The target is the protein TonB, from Enterobacterales.

Target sequence: MVKSLLFWAVLLITACSNQTNNQNSAIPKQLIVTAPAYPAYAAANRITGYVKFDYDVGADGKVSEMRIIDSKPRFLFEDAVVKAVSQWRFENNKPYHGLHKSVFFRINYDPGMNKITKVLR

Starting binder sequence: QSPEEELEEAYYRGALRHMLKTGERTRREAFRLLLRGLRSIKDPEERRRWMRIFREVVREVEEEARQ

Backbone model:
Amino acid sequence: MVKSLLFWAVLLITACSNQTNNQNSAIPKQLIVTAPAYPAYAAANRITGYVKFDYDVGADGKVSEMRIIDSKPRFLFEDAVVKAVSQWRFENNKPYHGLHKSVFFRINYDPGMNKITKVLR
Amino acid sequence: QSPEEELEEAYYRGALRHMLKTGERTRREAFRLLLRGLRSIKDPEERRRWMRIFREVVREVEEEARQ
Repeated sequence: MVKSLLFWAVLLITACSNQTNNQNSAIPKQLIVTAPAYPAYAAANRITGYVKFDYDVGADGKVSEMRIIDSKPRFLFEDAVVKAVSQWRFENNKPYHGLHKSVFFRINYDPGMNKITKVLR
Repeated sequence: QSPEEELEEAYYRGALRHMLKTGERTRREAFRLLLRGLRSIKDPEERRRWMRIFREVVREVEEEARQ
């Protein structure tokens, strides 16, 4: 069985190459940005707020992990953000850890339209 | 307790009551949402306070449904 020397050397070369190749182009381009829906209860009661979170992008171009850092008011906006982030798509084969996003939920009124809008950051 | 904390609690009570009474979420789904949001709260007394609020609202909604 020849795995002792040849396989060990191949694994080392592959690991080094992968690390070097990813350093300068690490941040994947986002291809699909789904905005969170304004939760109906919050909209009806004119409740504004934010969700701040970290996330990782997997090699499949999807968010592989999401970590809520802060949310105000607590428990009102998180699910809307989680649902939106689950639909985000990025470039394939550019995994990345530790991206950050803040989503703000605000109510902007145009006279005569009475619209509700969201601000992404 | 500050007025801001009282308002935040009132918002949660209202949102939770709404989702349970309208059927937007089951009790189990609402509980999962609470647990997800509690992960960012480090103070165990604060976590227990939110858990108590959850149980109070669930009890109130379930009692109203039996009447």

All structures and binding effects here are predictions, obtained by evaluating modelled interfaces rather than by measurement.

## Mutant 1: positions 14 and 18

As a result of the binder replacements G14→E and H18→E, predicted affinity falls sharply. In helix 1, H18 rests against the target's Y41; E18 only grazes it, although E14 now reaches it. Binder A15 loses the target's Y41 and L76. Carboxylates are probably poor partners for this aromatic patch. The starting design remains the current lead.

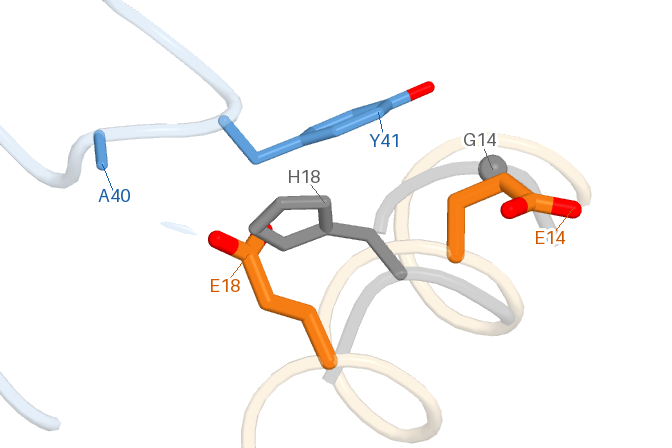
H18→E and G14→E beside the target's A40 and Y41, with old side chains gray, new ones orange and target residues blue. Here and below, any dashes link polar atoms that lie close in one sampled model; the description keeps to bonds found in a majority of the models.

## Mutant 2: positions 37 and 46

When introduced into this binder, G37→Y and E46→K severely impair predicted binding. G37, in helix 2, lies just within reach of the target's F75 and E78, while E46, in helix 3, forms a salt bridge with its R74. The mutant cannot be placed reliably, so crowding by tyrosine and repulsion by lysine are only conjectures.

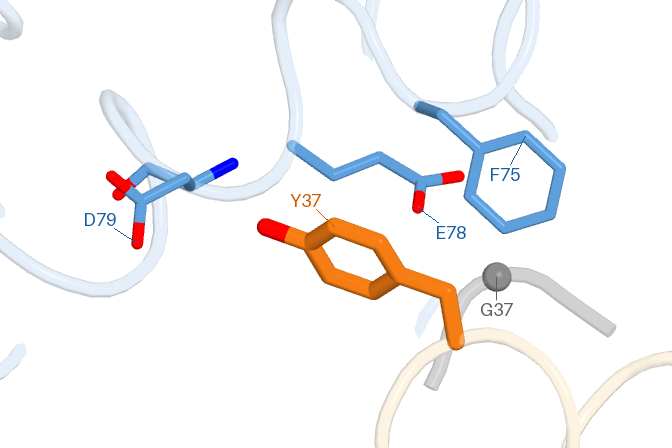
G37→Y near the target's F75, E78 and D79.

## Mutant 3: positions 11 and 40

Consider Y11→F with S40→R, which greatly worsens modelled binding. F11 keeps tyrosine's contacts with the target's I47, P73 and L76. R40, in helix 2, trades serine's hydrogen bond to the target's R74 for contact with I68 and a salt bridge to E78, while binder L38 leaves the target's F75. A new salt bridge need not mean a better interface.

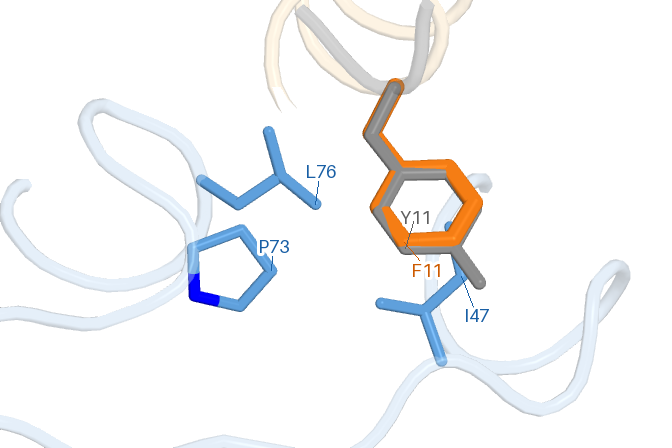
Y11→F with the target's I47, P73 and L76.

## Mutant 4: positions 11 and 14

Variant Y11→I plus G14→P, assessed against the target, shows a large loss in predicted affinity. I11 retains the target's I47 and P73 but not L76. Binder E8 loses its salt bridge to the target's K72 and its hydrogen bond to the R74 backbone. Proline, lacking an amide hydrogen, may distort helix 1.

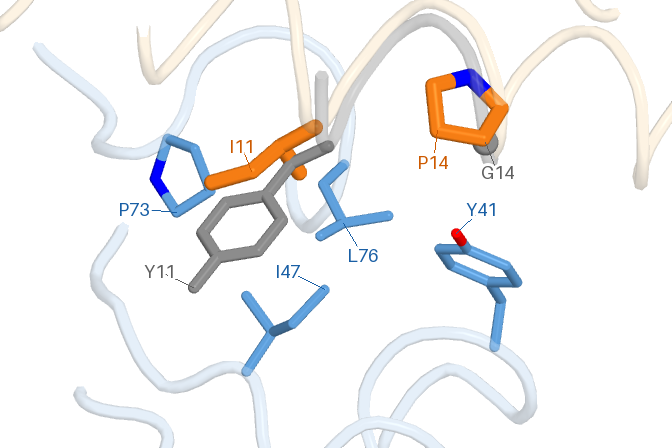
Y11→I and G14→P among the target's Y41, I47, P73 and L76.

## Mutant 5: positions 25 and 46

The R25→D, E46→V variant is predicted to bind far more weakly than the current lead. The original residues form salt bridges: loop residue R25 with the target's D79, and E46 with its R74. Aspartate would confront an acid, and valine cannot pair with a charge, but the mutant's position is too uncertain to confirm either explanation.

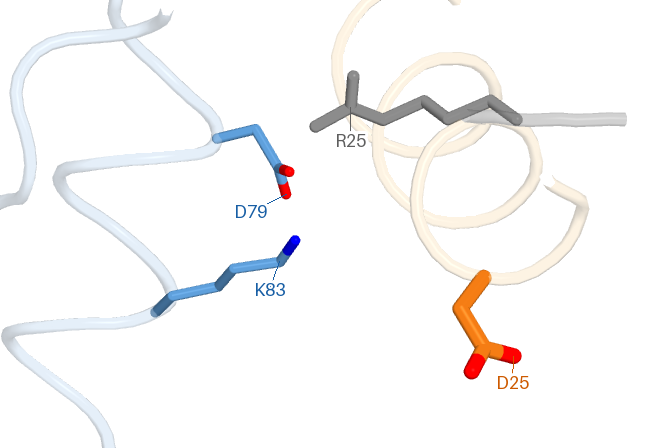
R25→D, laid onto the earlier design's pose, near the target's D79 and K83.

## Mutant 6: positions 12 and 34

With Y12→I and L34→F, computed affinity drops steeply. Both positions still touch the target's F75, and I12 adds R74 and L76. However, the salt bridges from binder E8 and R36 to the target's K72 and D79 disappear. Reshaping the side chains around F75 may shift both helices.

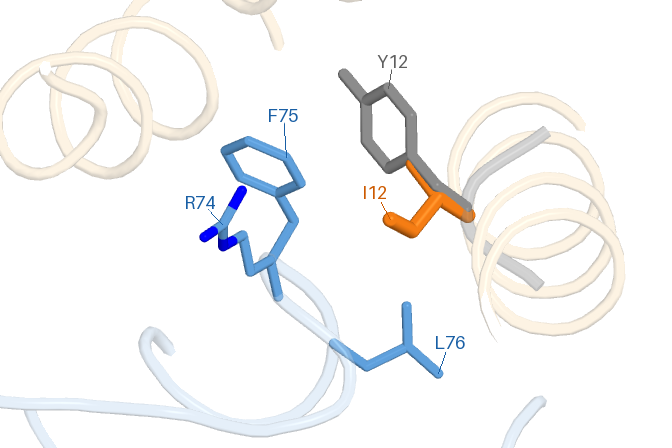
Y12→I against the target's R74, F75 and L76.

## Mutant 7: positions 8 and 46

Introducing E8→D and E46→D impairs predicted binding. D8 keeps the target's K72 and P73 but loses R74, including the backbone hydrogen bond. D46 also lets go of R74. Charge is conserved, so the likely problem is reach: aspartate is one methylene shorter.

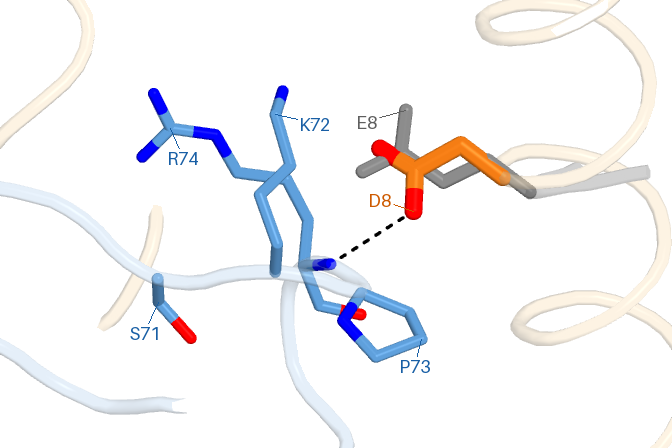
E8→D beside the target's S71, K72, P73 and R74.

## Mutant 8: positions 11 and 36

Take Y11→I with R36→F, which improves modelled binding. F36, in helix 2, gives up arginine's salt bridge to the target's D79, keeps V82 and gains I68, nonpolar neighbors that suit a phenyl ring. I11 again holds the target's I47 and P73 without L76. Its presence here suggests that proline was the liability in mutant 4. This mutant becomes the current lead, and both replacements carry forward.

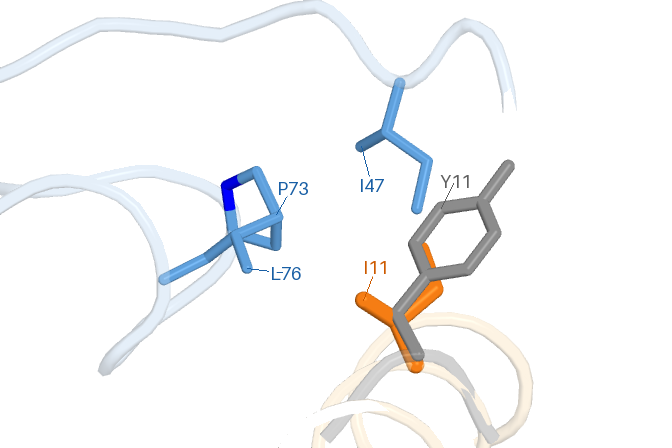
Y11→I with the target's I47, P73 and L76.

## Mutant 9: positions 41 and 50

For variant I41→V plus W50→Y, the prediction is a large loss in affinity. Loop residue 41 still touches the target's R74, and residue 50, in helix 3, still touches R74 and F75. These unchanged contacts do not explain the result.

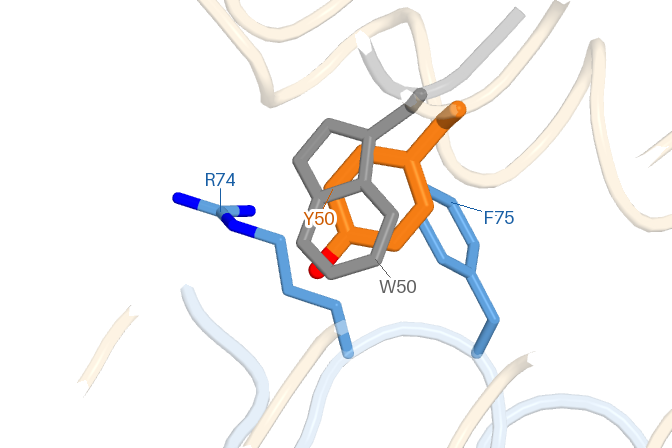
W50→Y beside the target's R74 and F75.

## Mutant 10: positions 12 and 36

The Y12→F, F36→L variant is expected to be a weaker binder than the current lead. F12 stays on the target's F75, and L36 keeps I68 and V82 while adding E78. Binder E8 regains its salt bridge to the target's K72, but E46 loses its bridge to R74. That loss, the missing hydroxyl or the missing ring could each contribute.

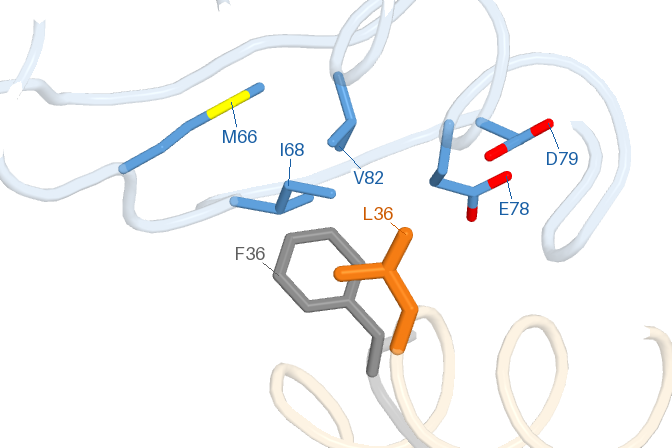
F36→L among the target's M66, I68, E78, D79 and V82.

## Mutant 11: positions 8 and 34

Following E8→D and L34→E, predicted affinity decreases greatly. D8 pairs with the target's K72 instead of contacting P73 and R74. E34 scarcely reaches the target's F75, which leucine covered, and binder E46 loses its salt bridge. A charge beside that nonpolar ring is probably costly.

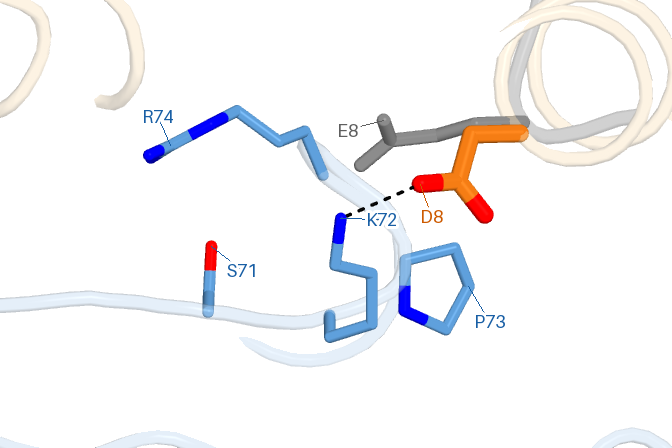
E8→D near the target's S71, K72, P73 and R74.

## Mutant 12: positions 8 and 18

Placed in this binder, E8→D and H18→L weaken computed binding. L18 preserves histidine's contact with the target's Y41. D8 and binder E4 form salt bridges to the target's K72, but position 8 again loses P73 and R74. Bridges to K72 seem a poor substitute for that grip.

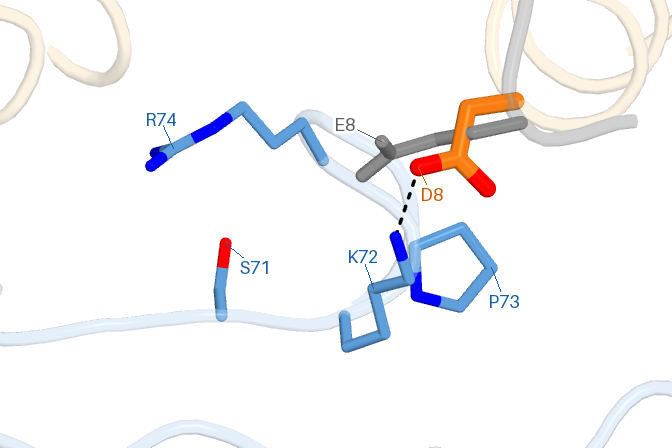
E8→D alongside the target's S71, K72, P73 and R74.

## Mutant 13: positions 18 and 37

Consider H18→F with G37→L, which strengthens predicted binding. F18 keeps the target's Y41 and extends to A40. L37 settles against the target's F75 and E78, which glycine hardly reached. Both plausibly bury more nonpolar surface, and leucine also favors a helix more than glycine does. The pair is kept in the new current lead.

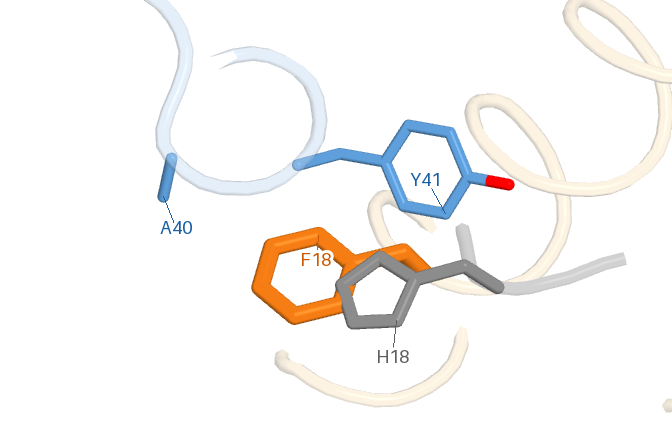
H18→F against the target's A40 and Y41.

## Mutant 14: positions 8 and 12

Variant E8→I plus Y12→W, modelled with the target, shows a severe loss in affinity. Isoleucine cannot reproduce E8's hydrogen bond and salt bridge to the target's R74, and tryptophan may be too bulky where Y12 meets its F75. No dependable binding arrangement emerges, so these reasons are tentative.

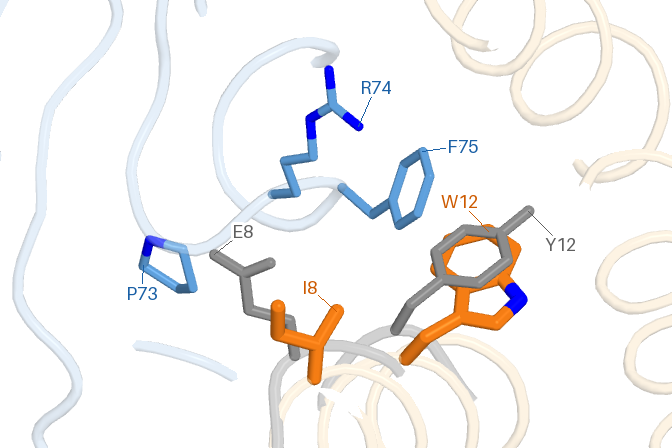
E8→I and Y12→W near the target's P73, R74 and F75.

## Mutant 15: positions 45 and 50

The E45→A, W50→F variant is a stronger predicted binder than the current lead. Position 45, in helix 3, makes no lasting target contact before or after. F50 touches the target's R74, whereas W50 in the current lead touches F75. Binder L16, M19 and L33 now meet that F75, as L34 and L38 withdraw. The smaller ring may permit repacking, though alanine could also help by stabilizing the helix. This mutant becomes the current lead.

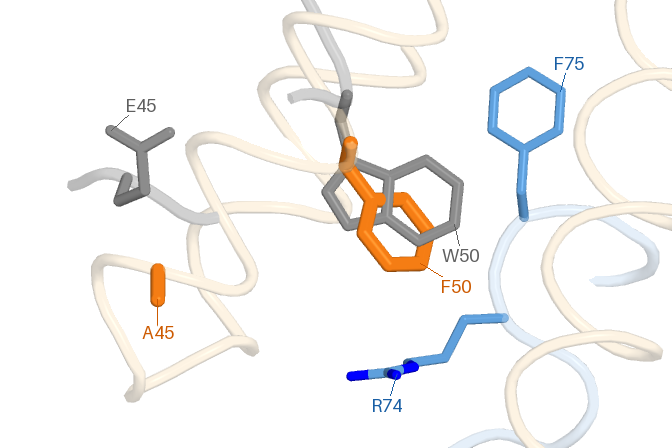
W50→F and E45→A, shown with the target's R74 and F75.

## Mutant 16: positions 30 and 36

As a result of A30→K and F36→L, predicted affinity plunges. In helix 2, A30 brushes the target's F75, whereas K30 finds no consistent partner. L36 retains the target's I68 but loses M66 and V82. Leucine may cover this patch less well, although lysine's share of the loss cannot be separated.

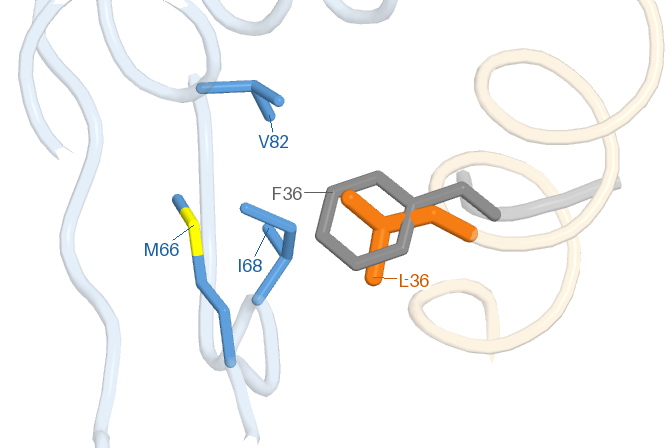
F36→L with the target's M66, I68 and V82.

## What the predictions favor

The best design is mutant 15, carrying Y11→I, H18→F, R36→F, G37→L, E45→A and W50→F. It is predicted to bind far better than the start, with a confidently modelled interface.

Final binder sequence: QSPEEELEEAIYRGALRFMLKTGERTRREAFRLLLFLLRSIKDPAERRRFMRIFREVVREVEEEARQ

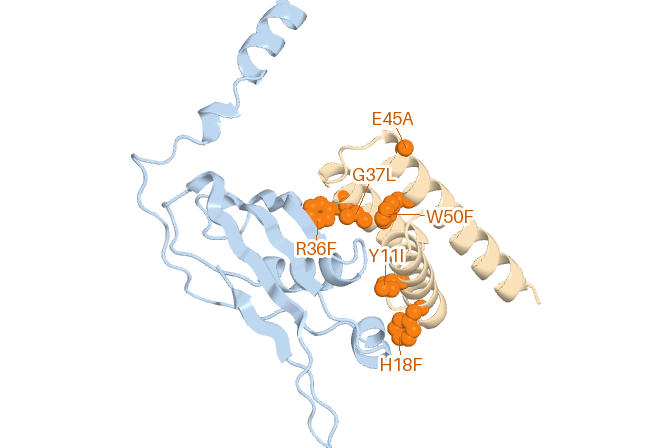
The final complex, with the target pale blue, the binder pale orange and side chains that differ from the start as orange spheres.

Because replacements come in pairs, individual preferences are inferences. The predictions favor a largely hydrophobic enclosure for the target's F75, supplied by binder Y12, L16, M19, L33 and L37. They favor phenylalanine at binder position 18 for the target's A40 and Y41, and at 36 for its M66, I68 and V82. Isoleucine at 11 suits the target's I47, P73 and L76.

The target's R74 appears to want the full reach of glutamate at binder positions 8 and 46, with nonpolar support from I41 and F50. Binder R25 supplies a positive partner for the target's D79.

The predictions argue against shortening or removing those glutamates, putting charges beside the target's Y41 or F75, introducing proline into helix 1, and giving up nonpolar or backbone contacts merely to add a salt bridge.